Designing a minibinder against a Bacteroidota RNA-binding S4 domain-containing protein

Target sequence: MRIDKYTWVVRLFKTRTLATKACDAEKVKLNGVFVKPSKLIAVGDEISVKIILIWRSFKVLDIPKSRIGAKLVNQYLLETTTAADLQLLEEVQQQQHQNKLLGIKGRPTKKVRRDLDKLND

Starting binder sequence: HPDEEEEREILLSLIDVAIRRVDRNPGNEAALRLFIDVILYAKETYDDEDESRRIFRNIRDRIEESKNAELLLRILDEALSQ

Predicted starting complex, target first:
């Protein structure tokens, strides 16, 4: 299976077009090497995808026939991302969730930011 | 993988995380490195004049809420001058 298709079917990208563009933009690695979107993958390969400054890495466990449901992703991918990058990703996701929960986009006020910190206690 | 709007939200959340880590410990070199790296990423990514002005206004506003605003503004201005 092509890496652009695989990364889309396992939900690393919302669309196949986004997966193809990410390969062309050097945001996708196969076994530590930047690859063309047409590169074929195999079970046991390591795939890395870049989100801003964070590289998420995965071992390919299996290759599905078609795009899978989100609950099934862990049957196909084993996350191998570094502990430091996982911790940063979790903090970022928590910050995004808190901002969305309070209706904050872009620029929270000082008071709202303090209220968010209290909720995390 | 995020789209352009999601990517902007993640970038601003990365700045929020970096500032919080610096505010907990201003001597945390890894937190200062993260802050610098997000700024340099934003500088390279948002090269259109209007987009650049908007993203860096948002970043400056976040920095001004920090206990360490003077330090972080100095670092921001130094990173942008390169």
């Amino acid at each position: 299976m092509r890496i652009d298709k695989y990364t889309w079917v396992v939900r690393l990208f919302k669309t196949r077009t986004l997966a193809t563009k990410a390969c062309d933009a050097e945001k996708v690695k196969l076994n530590g090497v930047f690859v063309k979107p047409s590169k074929l993958i195999a079970v046991g390969d390591e795939i890395s995808v870049k989100i801003i400054l964070i590289w998420r890495s995965f071992k390919v466990l299996d290759i599905p026939k078609s795009r899978i449901g989100a609950k099934l992703v862990n049957q196909y991918l084993l996350e191998t991302t570094t502990a430091a990058d996982l911790q940063l990703l979790e903090e970022v996701q928590q910050q995004q969730h808190q901002n969305k929960l309070l209706g904050i986009k872009g620029r929270p006020t000082k008071k709202v930011r303090r209220d968010l910190d209290k909720l995390n206690d | 993988h995020p789209d352009e709007e999601e990517e902007r939200e993640i970038l601003l959340s990365l700045i929020d995380v970096a500032i919080r880590r610096v505010d907990r410990n201003p001597g945390n070199e890894a937190a200062l490195r993260l802050f610098i790296d997000v700024i340099l990423y934003a500088k390279e990514t948002y090269d259109d004049e209007d987009e650049s002005r908007r993203i860096f206004r948002n970043i400056r506003d976040r920095i001004e809420e920090s206990k360490n605003a003077e330090l972080l503004l100095r670092i921001l201005d130094e990173a942008l001058s390169q």

All structures and outcomes below were computed, and none was checked by experiment.

Variant 1. Binder Glu9 to Ile, Ser13 to Glu and Arg21 to Glu changed residues that had, respectively, paired with the target's Lys105, touched Gln95 and paired with Glu91. The takeaway was that predicted binding deteriorated sharply. Glu13 hydrogen-bonded to target Gln96 and Asn99, but both salt bridges vanished, the binder shifted and its His1 lost its contacts. Glu21 now lay near the target's Glu91, so repulsion between like charges probably contributed.

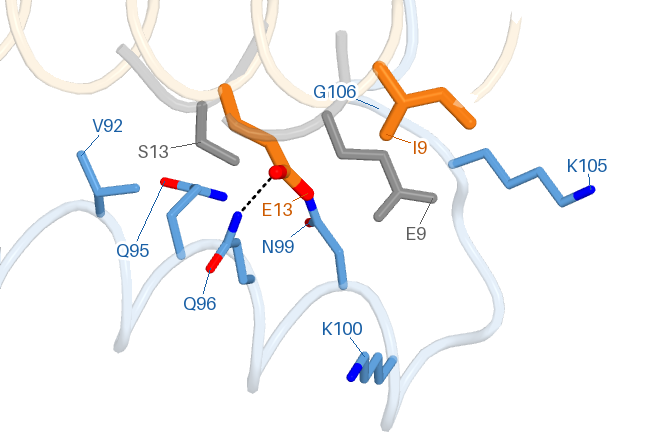
Ser13 to Glu and Glu9 to Ile near target Gln95, Gln96, Asn99 and Lys105, with old side chains gray, new ones orange and target residues blue. Dashes in these pictures mark polar contacts in a single prediction; the text goes by what most predictions agree on, which may be fewer bonds.

Variant 2. Binder Leu11, which grazed the target's Ile52, became Phe, and Arg62, which hydrogen-bonded to the target backbone at Gly106, became Met. The computed read was probably no real difference in affinity. Phe11 rested against Ile52, while Met62 made no lasting contact. Either the effects cancelled or neither mattered much, and the starting binder remained the working design.

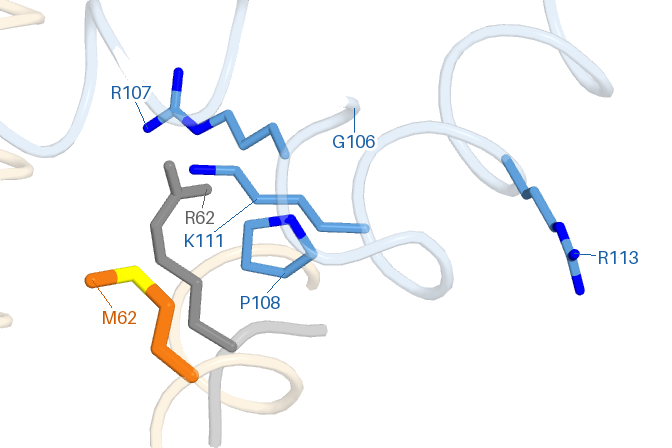
Arg62 to Met near target Gly106, Arg107 and Pro108.

Variant 3. The binder's mutations were Glu6 to Tyr, Tyr41 to Leu and Glu65 to Tyr. Glu6 had paired with target Lys14, Tyr41 had covered Ile52 and Leu53, and Glu65 had touched Lys110. Modelled binding was judged far worse than the working design's. Leu41 kept both hydrophobic partners and Tyr65 met target Arg113, but Tyr6 found no partner and binder His1 came loose. The lost salt bridge and the smaller side chain at 41 were both plausible causes.

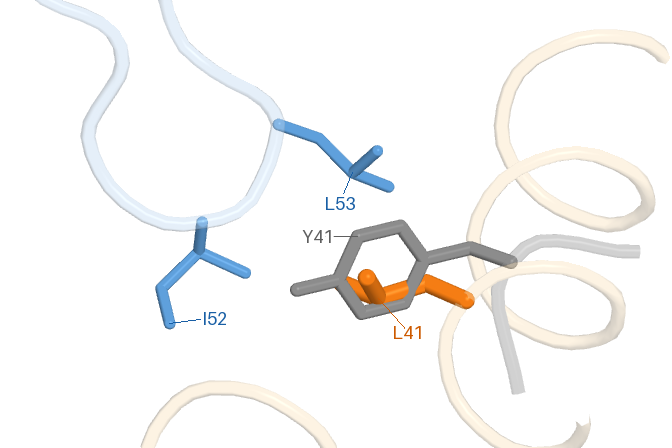
Tyr41 to Leu beside target Ile52 and Leu53.

Variant 4. Binder Leu14 to Asp replaced a residue nestled among the target's Ile52, Leu88 and Val92, and Asp61 to Arg replaced the partner of target Arg107. Given these mutations, the variant was expected to fall far short of the working design. It could not be placed reliably on the target. Burying a carboxylate among hydrocarbon side chains is costly and was a likely cause, although the charge reversal at 61 could also have hurt.

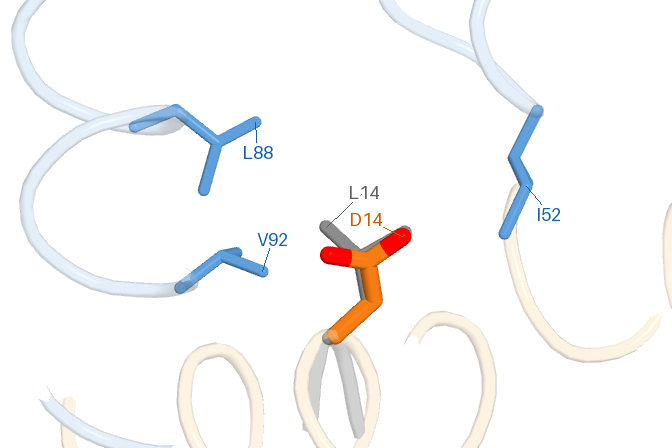
Leu14 to Asp near target Ile52, Leu88 and Val92, with the variant laid onto the earlier design's pose.

Variant 5. Binder Val17, lying against the target's Glu91 and Val92, became Tyr, and Glu65, touching target Lys110, became Gln. As a result, predicted affinity was lost. Tyr17 reached target Leu88 but left Val92, Gln65 made no stable contact, and the bridge from binder Arg21 to Glu91 broke. The ring may have been too bulky for a space that suited valine.

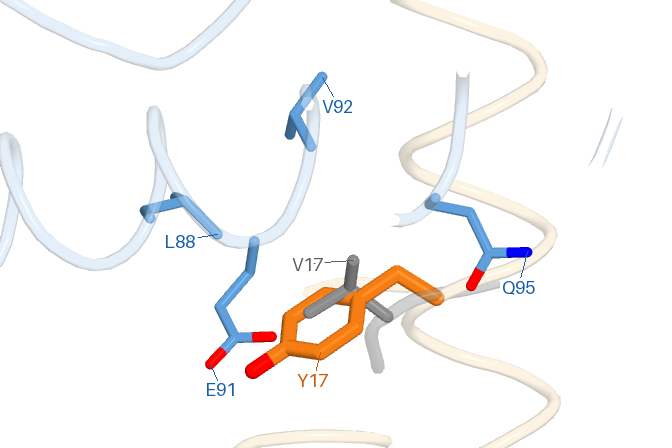
Val17 to Tyr among target Leu88, Glu91, Val92 and Gln95.

Variant 6. Binder Leu34 to Gly, Tyr41 to Phe and Arg62 to Val altered contacts with the target's Leu88, its Ile52 and Leu53, and its Gly106, respectively. Under these mutations, computed affinity moved steeply downward. Phe41 kept its partners, but Gly34 and Val62 had none, and the binder shifted. Glycine removed hydrophobic packing and tends to destabilize helices, making it a reasonable suspect, though the missing hydroxyl at 41 could not be excluded.

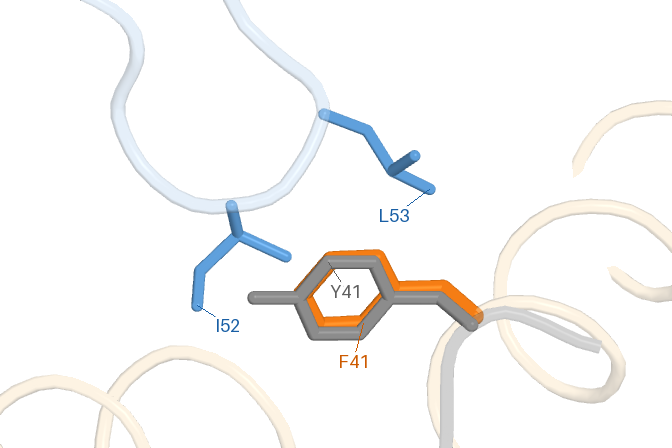
Tyr41 to Phe beside target Ile52 and Leu53, with the old binder laid onto the new pose.

Variant 7. Binder Asp16 to Gln and Arg20 to Lys changed two neighbours of the target's Gln95, which Asp16 had touched and Arg20 had hydrogen-bonded. The takeaway was that predicted binding improved, and this became the working design. Both residues kept Gln95, while Gln16 added a hydrogen bond to target Asn99 and Lys20 added one to Gln98. Binder Ser13 also bonded to Asn99, and Leu11 settled against target Ile52. Long, flexible polar side chains seemed to suit this amide-rich stretch of helix.

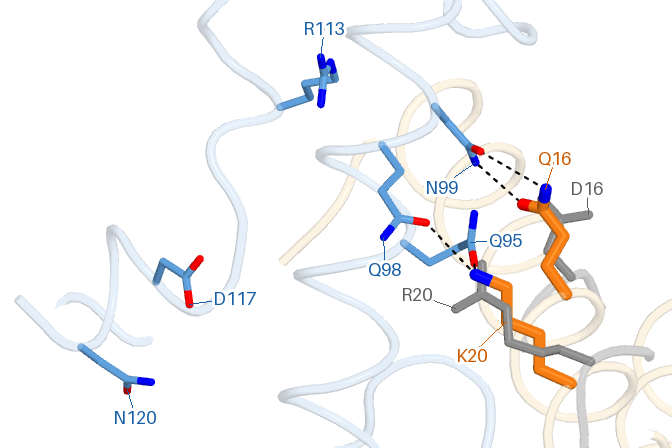
Asp16 to Gln and Arg20 to Lys near target Gln95, Gln98 and Asn99.

Variant 8. The binder's mutations were Leu12 to Glu, Leu14 to Arg and Val38 to Ser. Leu12 had brushed target Asn99 and Ile104, Leu14 had sat among Ile52, Leu88 and Val92, and Val38 had touched Leu53. The computed read was a probable large loss in affinity. Arg14 hydrogen-bonded to the backbone of Leu53 but gave up Ile52 and Leu88, while Glu12 and Ser38 made no lasting contact. Together with variant 4, this suggested that position 14 tolerated neither charge.

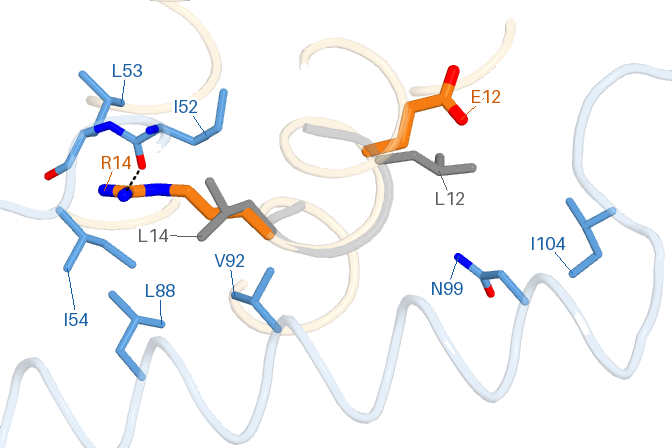
Leu14 to Arg and Leu12 to Glu near target Ile52, Leu53, Leu88, Val92 and Asn99.

Variant 9. Binder Ser13, touching target Gln95 and bonded to Asn99, became Ala, and Leu73, which had no stable target contact, became Tyr. Modelled binding was judged about equivalent, so the working design stayed. Ala13 lay against target Val92, Gln95 and Gln96, and Tyr73 remained out of contact. Close packing by a methyl group may have made up for the lost hydrogen bond.

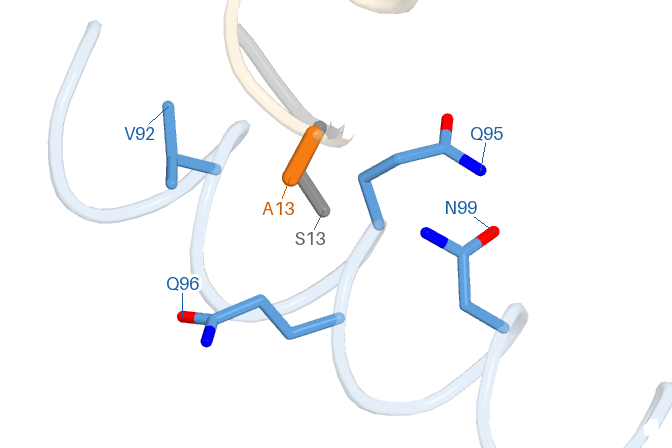
Ser13 to Ala among target Val92, Gln95, Gln96 and Asn99.

Variant 10. Binder Ser13 to Ala returned, now with Glu9 to Asp and Val38 to Leu. Ser13 had contacted target Gln95 and Asn99, Glu9 by now had no regular partner, and Val38 had touched Leu53. Given these mutations, the variant was expected to surpass the working design, and it took its place. Ala13 kept Gln95, Leu38 kept Leu53, and Asp9 grazed target Gln96 and Lys105. Binder Leu14 gained target Ile54 and Val17 gained Leu88, suggesting a snugger hydrophobic core. Ala13 had brought no gain in variant 9, so the other mutations, or the combination, probably mattered.

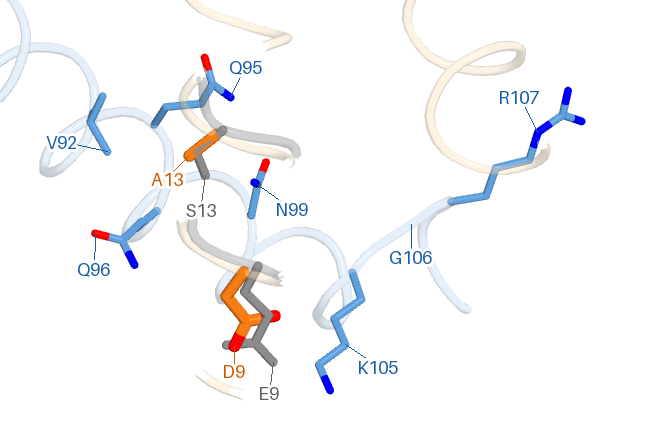
Ser13 to Ala and Glu9 to Asp near target Gln95, Gln96, Asn99 and Lys105.

Variant 11. Binder Glu5 to Asp, Ala13 to Lys and Tyr41 to Ile changed one residue without a steady partner, one against target Gln95, and one over Ile52 and Leu53. As a result, much predicted affinity was lost. No dependable bound arrangement emerged. Lysine may have crowded the target helix, and isoleucine may have been a poor substitute for the broad tyrosine ring.

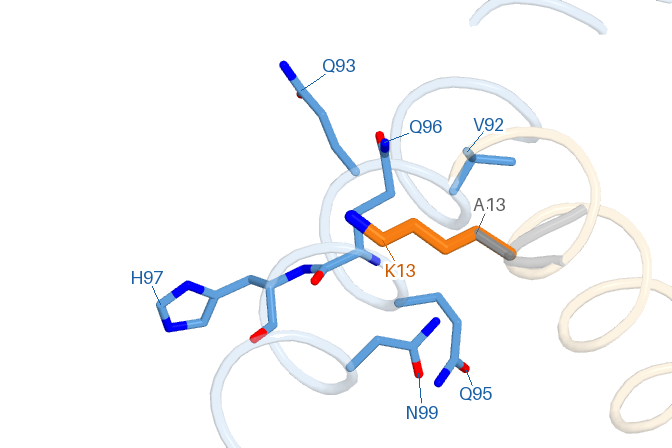
Ala13 to Lys near target Val92, Gln95 and Gln96, with the variant laid onto the earlier design's pose.

Variant 12. Binder Ala13 to Tyr and Tyr41 to Phe revisited the contacts with target Gln95 and with Ile52 and Leu53. Under this pair, computed affinity moved far downward. Again the binder's placement was uncertain. Crowding at 13 would fit the results with Glu and Lys there, but every replacement of Tyr41 had also accompanied a large predicted loss, so the two explanations could not be separated.

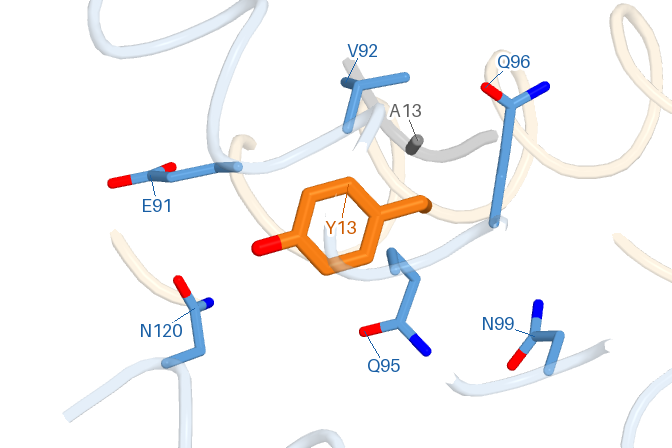
Ala13 to Tyr near target Val92, Gln95, Gln96 and Asn99.

Variant 13. Binder Val17, packed among target Leu88, Glu91 and Val92, became Ser, and Arg24, which now formed a salt bridge with Glu91, became Gln. The takeaway was that predicted binding deteriorated greatly. Ser17 hydrogen-bonded to Glu91, Gln24 had no partner, and the binder shifted, losing its bonds from Gln16 to target Asn99 and from Lys20 to Gln95. The new hydrogen bond apparently could not repay the lost packing and charge pairing.

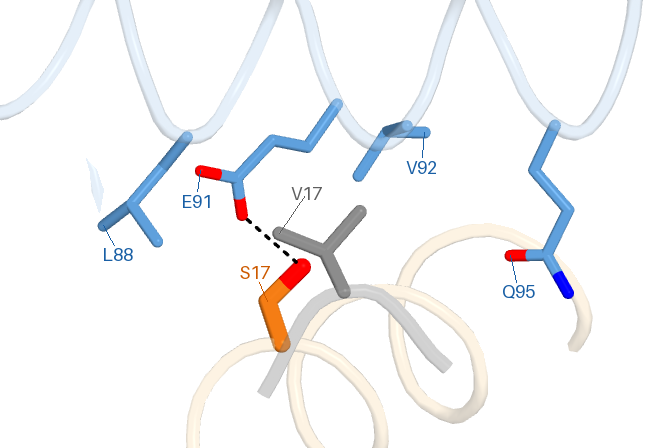
Val17 to Ser among target Leu88, Glu91, Val92 and Gln95.

Variant 14. Binder Leu11 to Lys replaced a contact with the target's Ile52, and Asn58 to Gln lengthened a side chain that hydrogen-bonded to the backbone of target Lys105. The computed read was probably a loss in affinity. Each new residue only skimmed its former partner, and the binder's contacts from Leu14 to target Ile54 and from Val17 to Leu88 disappeared. Lysine likely suited Ile52 less well than Leu or Phe had, and the longer amide may have misaligned the hydrogen bond.

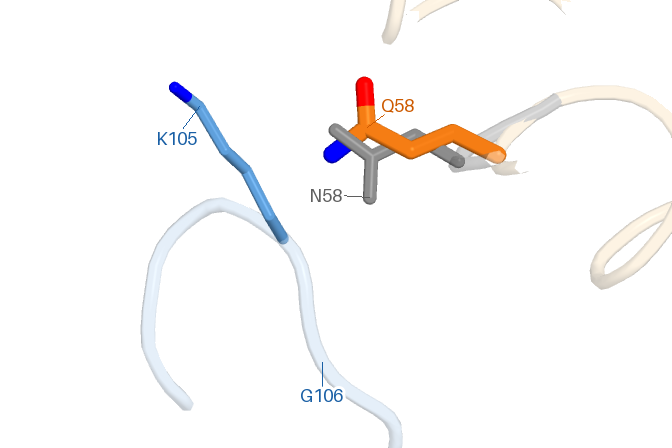
Asn58 to Gln beside target Lys105 and Gly106.

Variant 15. The binder's mutations were Glu7 to Asp, Asp37 to Glu and Arg62 to Phe. Glu7 had leaned on target Ile52, Asp37 had brushed Leu53, and Arg62 no longer held a steady contact. Modelled binding was judged about equivalent, and the working design was kept. Asp7 and Glu37 touched their partners only lightly, and Phe62 stayed free. Although the binder shifted, these positions seemed peripheral enough to tolerate the changes.

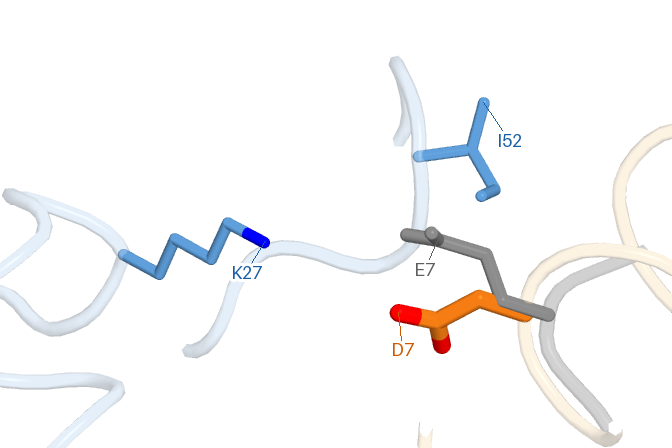
Glu7 to Asp near target Lys27 and Ile52.

Variant 16. Binder His1 to Leu, Val17 to Glu and Lys20 to Leu changed the contact with target Phe13, the packing against Leu88, Glu91 and Val92, and the hydrogen bonds to Gln95 and Gln98. Given these mutations, the variant was expected to fall well below the working design. It had no trustworthy position on the target. Glu17 would have put a negative charge beside Glu91 and a hydrophobic patch, while the Leu20 side chain could not form hydrogen bonds, and either could have contributed.

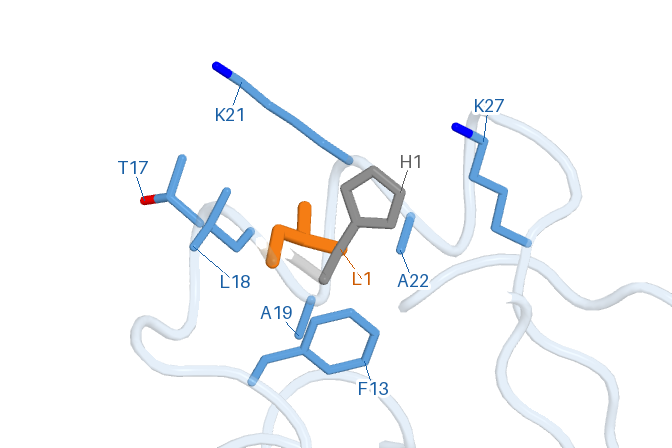
His1 to Leu near target Phe13, Thr17 and Leu18, with the variant laid onto the earlier design's pose.

Variant 17. Binder Ala13 to Ile and Gln16 to Gly changed two residues touching the target's Gln95, with Gln16 also bonded to Asn99. As a result, predicted affinity was lost. Ile13 added a contact with target Val92, but Gly16 touched nothing, and the links from binder Val17 to Val92, Lys20 to Gln98 and Arg24 to Glu91 broke. Extra bulk at 13, the missing amide at 16, or glycine's flexibility may have disturbed how the helices met.

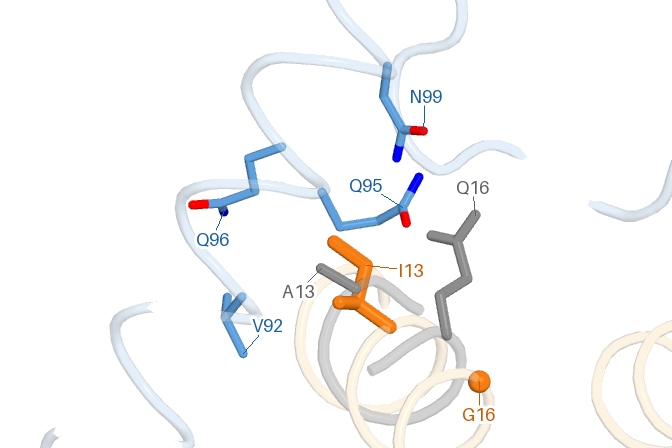
Ala13 to Ile and Gln16 to Gly near target Val92, Gln95, Gln96 and Asn99.

The best design overall was variant 10, which carried Glu9 to Asp, Ser13 to Ala, Asp16 to Gln, Arg20 to Lys and Val38 to Leu. It was predicted to bind better than the starting binder, with a confidently modelled interface.

Final binder sequence: HPDEEEERDILLALIQVAIKRVDRNPGNEAALRLFIDLILYAKETYDDEDESRRIFRNIRDRIEESKNAELLLRILDEALSQ

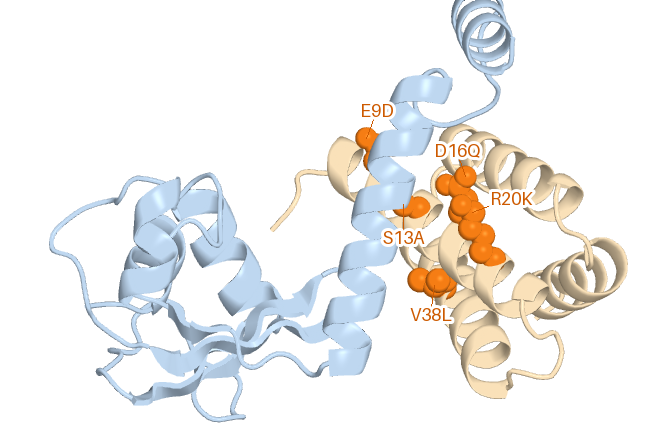
The final complex, with the target pale blue, the binder pale orange and the side chains that differ from the start as orange spheres.

The predictions favored hydrophobic coverage of the target's Ile52, Leu53, Ile54, Leu88 and Val92. Binder Leu14 and the compact Val17 sat at the centre, supported by Ile10, Leu11, Leu34, Leu38 and Tyr41. Along the target helix, they favored a small residue at binder position 13, and Gln16 and Lys20 as hydrogen-bonding partners for target Gln95, Gln98 and Asn99. At the edges, binder Arg21 and Arg24 paired with target Glu91, Glu6 paired with Lys14, and Asn58 bonded to the backbone of Lys105, while position 62 appeared tolerant.

Because mutations always came in groups, the lessons about single positions remained inferences. On that footing, the predictions favored avoiding charge at binder position 14, polar or bulky residues at 17, anything large at 13, replacement of Tyr41, glycine in the contacting helices, and acidic side chains facing the target's Glu91.